Engineer: The surface in question is a patch of loops, rich in arginine and lysine, on the probable GTP-binding protein EngB from Sulfobacillus. An 83-residue minibinder covers it.

The target is: MAHHTKTGGSRGGLVASALSFEEMPTNGWTEVAFMGRSNAGKSSLINALLGARVAHVSNTPGRTQRMNFFAMVQWYLVDLPGFGYAKVSKSDRVRFGQAVEQYLTQRQPLVAGVLIQDARRDPQEEEHMVVDWANSRNILLVVVASKIDRMNRTEQQERQSVLDAQYGRRVLLVSNRTGEGVPAVREAIKGLGLLL

The starting binder is: MKSLEEEIIEKASKIPGELLEFESKKGKKYLAELDEDDKGKPYLQVQDKKTGKYIMIEVKNPGNYTKEELESIKKKIREFKNN

Predicted structure:
Amino acid sequence: MAHHTKTGGSRGGLVASALSFEEMPTNGWTEVAFMGRSNAGKSSLINALLGARVAHVSNTPGRTQRMNFFAMVQWYLVDLPGFGYAKVSKSDRVRFGQAVEQYLTQRQPLVAGVLIQDARRDPQEEEHMVVDWANSRNILLVVVASKIDRMNRTEQQERQSVLDAQYGRRVLLVSNRTGEGVPAVREAIKGLGLLL
Amino acid sequence: MKSLEEEIIEKASKIPGELLEFESKKGKKYLAELDEDDKGKPYLQVQDKKTGKYIMIEVKNPGNYTKEELESIKKKIREFKNN
């Protein structure tokens, strides 16, 4: 019998795409939220963590801001909409949609966050808001410094030092293109007792 | 004398994958990059360095823009810059 589902941690199936709590799973499974600016490499990292089969996620402008729940081994990887895309709108200051803000502040099964930061850029208001959220809820925040393949080793070390200081925690260097650093993200998630 | 938009397009297209800094006549700073998304589609990203806001412009002929494409890209950068 070769149905090829022996590795429960690699299931990765989309089970909900939510704009409200009513659309979210109700079974109480632990949730880890993935956050970052559009095009910081969040989708690529999620795909690397879930394996080859992941629901296609697009950061196309104008898309509905849905929160996508991927079933893991008794926990959910929650893919939040990317932030920071400039629409011609005076309300861009808020940066998070109302549903996402409610999720971050009120969702009880949410226990940790993963923030993807392009290693070549500095955190801005939205990244600071994520850090503030994690502190206010006393939640582990793993910061991933992505796209390190665009820099040599010396530059990577310099950027890591700067970002460590800006975030007040050790950032994990990752290249989704080469796979470097992805195991460290897996280990951080495993450190929460969560199986991939 | 080239506009900021023309300078961004020209310089970013010469060095794909490099994050470049530009400054407007009014002193506003921008970061720009010609890069590819996860599907290999080329795009030009322009980011206001102070606010972090950015625009992503899909490009079809990076480094070899038609007149129509070039004007479209310039217009989008201008609109972003003026917001």

Analyst: All structures and binding changes here are computed, not measured. Each mutant is compared with the incumbent, the best design so far.

Engineer: Binder Leu19 rests against target Arg120 and Arg121, and binder Asp38 hydrogen-bonds to target Ser44. How do the loop replacements L19F and D38P together alter recognition?

Analyst: Predicted recognition worsens, and no reliable pose emerges. Either the bulkier ring or the rigid proline could be responsible.

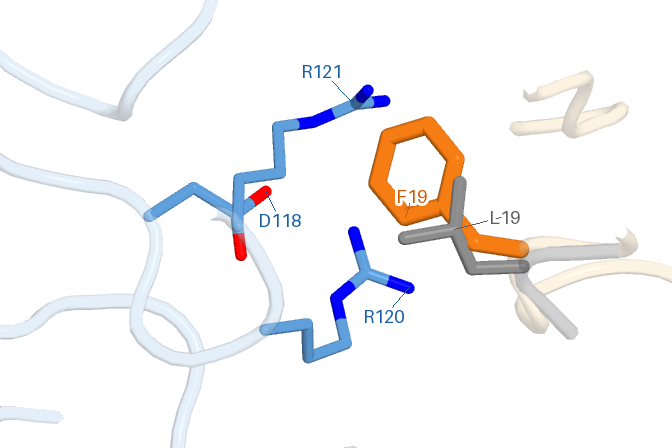
L19F overlaid on the earlier pose, with the old side chain gray, the new one orange, and target Asp118, Arg120 and Arg121 blue. The close-ups each come from a single predicted structure, whose polar contacts are dashed; the text counts only contacts that most of the models share.

Engineer: Tyr54, on the binder's fourth strand, hydrogen-bonds to target Ser38, lies against Ser38, Gly84 and Tyr85, and pairs backbones with Gly84 and Ala86. What does Y54W do?

Analyst: It erodes predicted binding, leaving the pose uncertain. Tryptophan may be too large here.

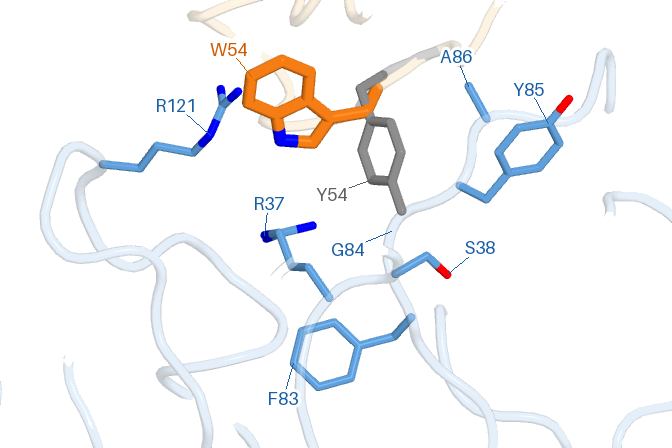
Y54W overlaid on the earlier pose, near target Ser38, Gly84 and Tyr85.

Engineer: If that tyrosine undergoes Y54V instead, which way does binding move?

Analyst: Upward, in the prediction, making this the incumbent. Valine gives up target Ser38 and Tyr85, touches Asn39 and keeps the backbone pairing, which suggests the pairing matters more than the ring.

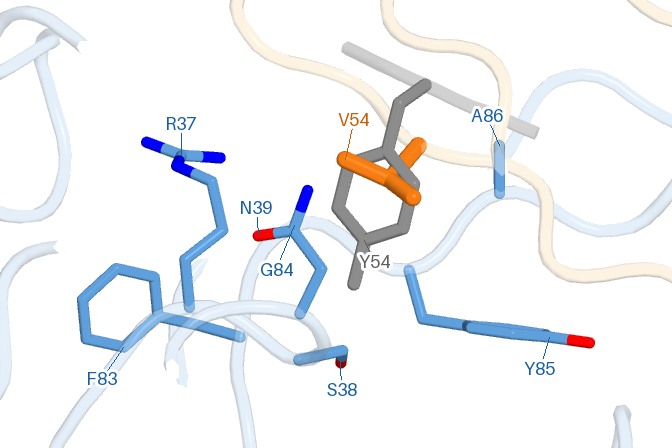
Y54V near target Ser38, Asn39, Gly84 and Ala86.

Engineer: The binder's terminal Asn83 grazes target Lys90. How does N83E alter recognition?

Analyst: Predicted recognition is about the same, so Asn83 stays. The glutamate only brushes target Ala86, probably too peripheral to matter.

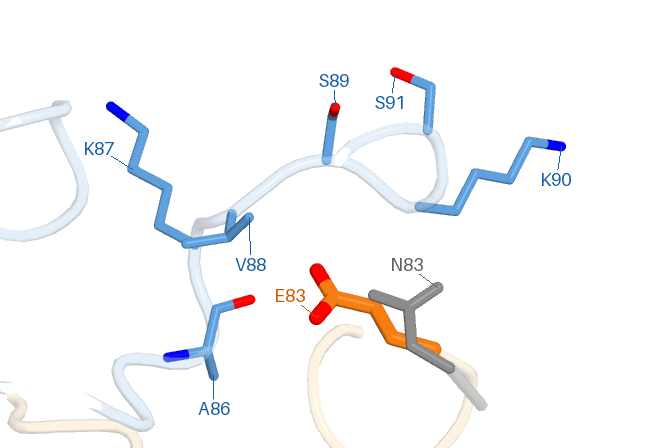
N83E near target Ala86 and Lys90.

Engineer: Met56, on the binder's fourth strand, nestles against target Asn39, Asn59 and Tyr85. How does M56H change binding?

Analyst: It erodes modelled binding, with no dependable pose. A polar ring may fit less well than flexible methionine.

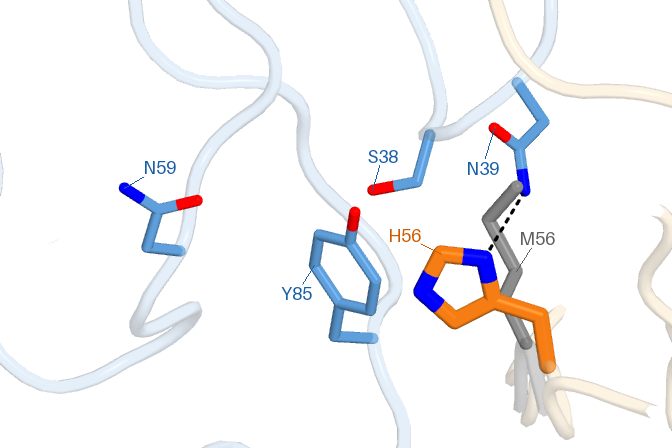
M56H near target Asn39, Asn59 and Tyr85.

Engineer: Suppose binder Leu19, against target Arg120 and Arg121, undergoes L19W. Where does binding go?

Analyst: Sharply downward, in the prediction, and the binder's placement becomes unclear. The large indole probably crowds the arginines.

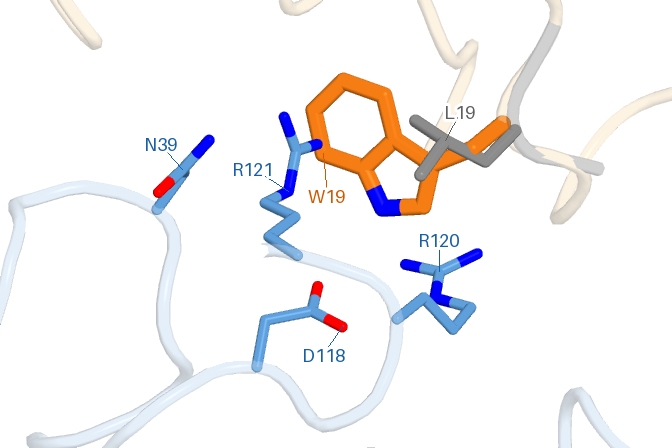
L19W overlaid on the earlier pose, near target Arg120 and Arg121.

Engineer: Glu33, on the binder's second strand, forms salt bridges with target Arg120, Arg121 and Arg150, close to the like-charged Asp118. How does E33D alter recognition?

Analyst: Predicted recognition worsens, without a trustworthy pose. Aspartate keeps the charge but is one carbon shorter, so reach seems important.

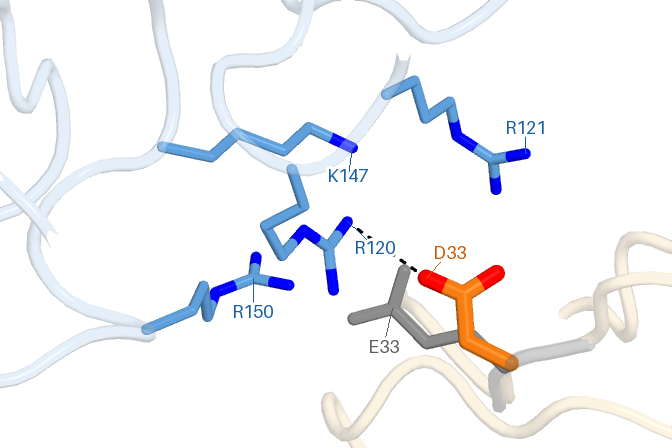
E33D near target Arg120, Arg121 and Arg150.

Engineer: Gly52, on the binder's fourth strand, hydrogen-bonds through its backbone to target Arg37. What does G52Q do?

Analyst: It severely erodes predicted binding, and no pose is convincing. The site may lack room for a side chain, or need glycine's backbone freedom.

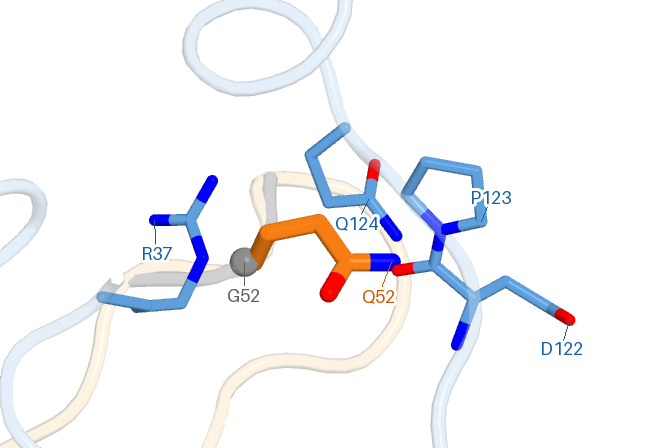
G52Q overlaid on the earlier pose, near target Arg37 and Gln124.

Engineer: Binder Lys53 skims target Arg37, Gly84, Ala86 and Glu126, while binder Val54 touches target Asn39 and holds the backbone pairing. Which way do K53H and V54E move binding?

Analyst: Upward, as modelled, and both join the incumbent. His53 merely brushes target Gly84. Glu54 keeps the pairing, hydrogen-bonds to target Asn39 and leans on Gly84, while binder Gln47 loses its packing against target Arg121. The new hydrogen bond may help, but neither replacement can take sole credit.

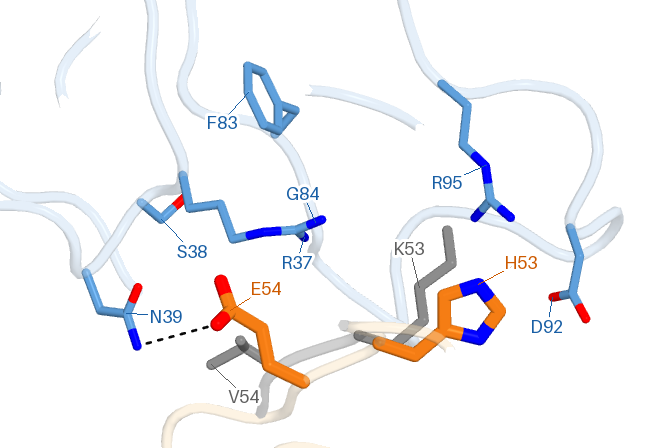
K53H and V54E near target Arg37, Asn39 and Gly84.

Engineer: Tyr43, on the binder's third strand, now only grazes target Asn39, and binder Met56 sits against target Asn39 and Tyr85. How do Y43K and M56S alter recognition?

Analyst: Predicted recognition worsens. Lys43 hydrogen-bonds to target Asn39, but Ser56 hardly reaches it and loses Tyr85. Binder Glu54 shifts its packing from target Gly84 to Asn39, and binder Gln47 settles back against target Arg121. Losing methionine's bulk may outweigh the gains, though the replacements are not separated.

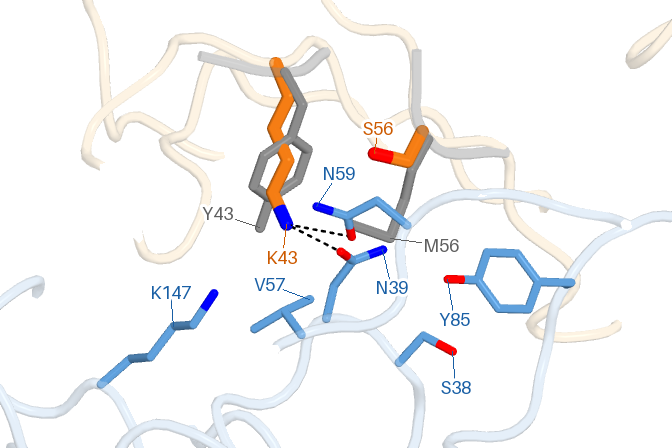
Y43K and M56S near target Asn39 and Tyr85.

Engineer: Binder Glu54 bonds to target Asn39, Gly84 and Ala86. What does restoring tyrosine with E54Y do?

Analyst: It erodes computed binding. Tyrosine recovers its contacts with target Ser38 and Tyr85, while binder Asp38 and Gln47 gain packing against target Val57 and Arg121, respectively. These contacts don't explain the decline.

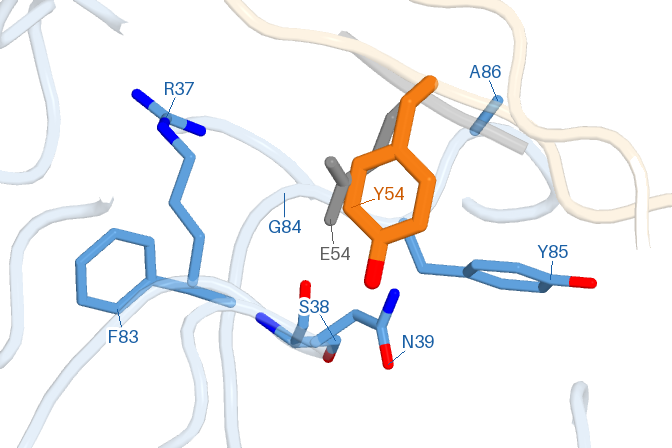
E54Y near target Ser38, Asn39 and Tyr85.

Engineer: Leu31, on the binder's second strand, just reaches target Arg121. If the incumbent acquires L31D, where does binding go?

Analyst: Downward, by prediction. Binder Asp31 and Glu54 gain salt bridges to target Arg121, but binder Glu33 loses its own, and Gln47 trades its hydrogen bond there for packing. The added charge may draw the arginine away from better partners.

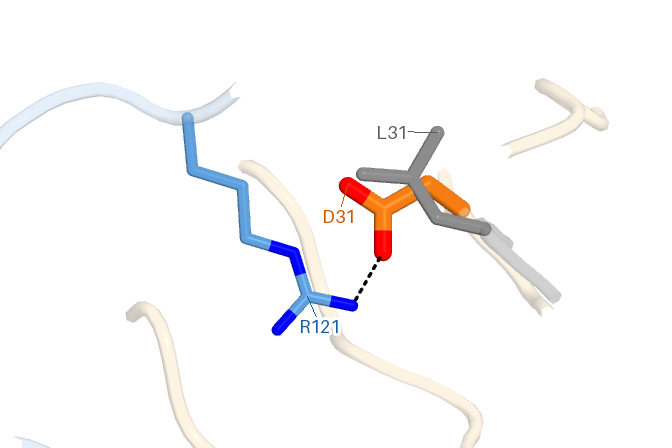
L31D near target Arg121.

Engineer: Gln45, on the binder's third strand, lies against target Asn39 and hydrogen-bonds to Arg121. How does Q45D alter recognition?

Analyst: Predicted recognition improves, and this mutant becomes the incumbent. Asp45 hydrogen-bonds to target Asn39 and forms a salt bridge with Arg121, and binder Tyr43 and Gln47 pack against those two, respectively. Binder Glu54 loses its hydrogen bond to target Asn39 and its packing against Gly84. This acid probably helps because, unlike Asp31, it engages the arginine without displacing binder Glu33.

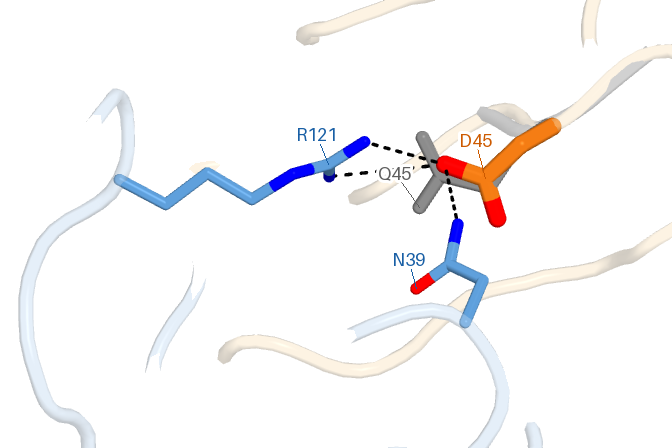
Q45D near target Asn39 and Arg121.

Engineer: Gly17, in a binder loop, makes a backbone hydrogen bond to target Arg120. How does G17H change binding?

Analyst: It boosts predicted binding and is carried forward. Histidine keeps that bond and rests against target Arg150, plausibly extending the interface, although binder Asp38 loses a backbone hydrogen bond to target Arg53.

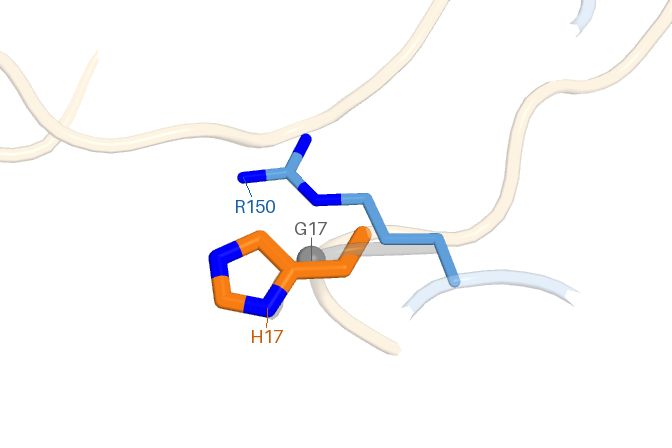
G17H near target Arg150.

Engineer: Binder Leu19 still lies against target Arg120 and Arg121. Which way does L19V move binding?

Analyst: Downward, as computed. Valine touches both arginines, but binder Gln47 loses its packing against target Arg121, while binder Glu54 gains contact with target Arg37. The shorter side chain may support the arginines less snugly.

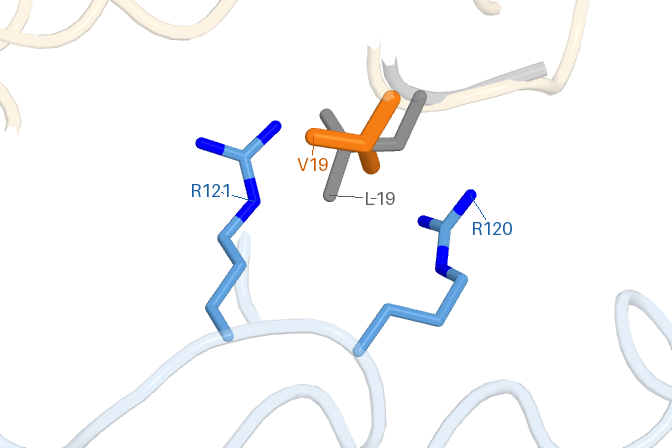
L19V near target Arg120 and Arg121.

Engineer: Asp35, on the binder's second strand, forms salt bridges with target Lys147 and Arg150, and binder Gly52 bonds to target Arg37. How do D35I and G52E alter recognition?

Analyst: Predicted recognition worsens greatly, with no credible pose. Isoleucine cannot form salt bridges, and losing the glycine is already costly in G52Q, so both may contribute.

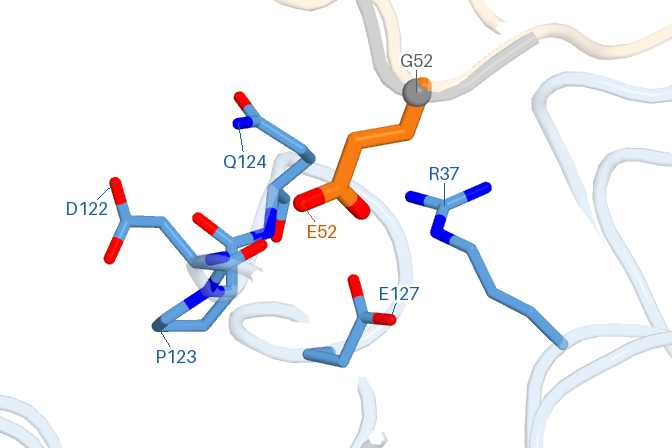
G52E overlaid on the earlier pose, near target Arg37, Asp122 and Gln124.

Engineer: Which design ranks highest overall?

Analyst: The one carrying G17H, Q45D, K53H and Y54E relative to the start. It is predicted to bind far better, with a confidently modelled interface.

Its sequence is: MKSLEEEIIEKASKIPHELLEFESKKGKKYLAELDEDDKGKPYLDVQDKKTGHEIMIEVKNPGNYTKEELESIKKKIREFKNN

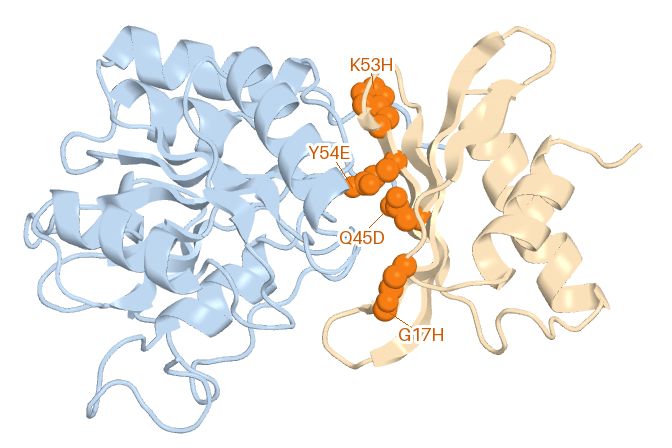
The final complex, with the target pale blue, the binder pale orange, and side chains that differ from the start as orange spheres.

Engineer: What does this target want from a binder?

Analyst: The predictions favor well-placed acids: binder Glu33, Asp35 and Asp45 facing the target's cluster of Arg120, Arg121, Lys147 and Arg150. Around those arginines they favor a binder with histidine at 17, a medium-sized leucine at 19 and a hydrogen bond from Gln47. Along the binder's fourth strand they favor glycine at 52, flexible methionine at 56, and backbone pairing from 54 to target Gly84 and Ala86, best with Glu54 beside His53.

They disfavor aromatic rings at binder position 54, tryptophan or valine at 19, histidine at 56, a shorter acid at 33 and a competing acid at 31. The steepest predicted losses come with tryptophan at 19 or with mutants that give up Gly52.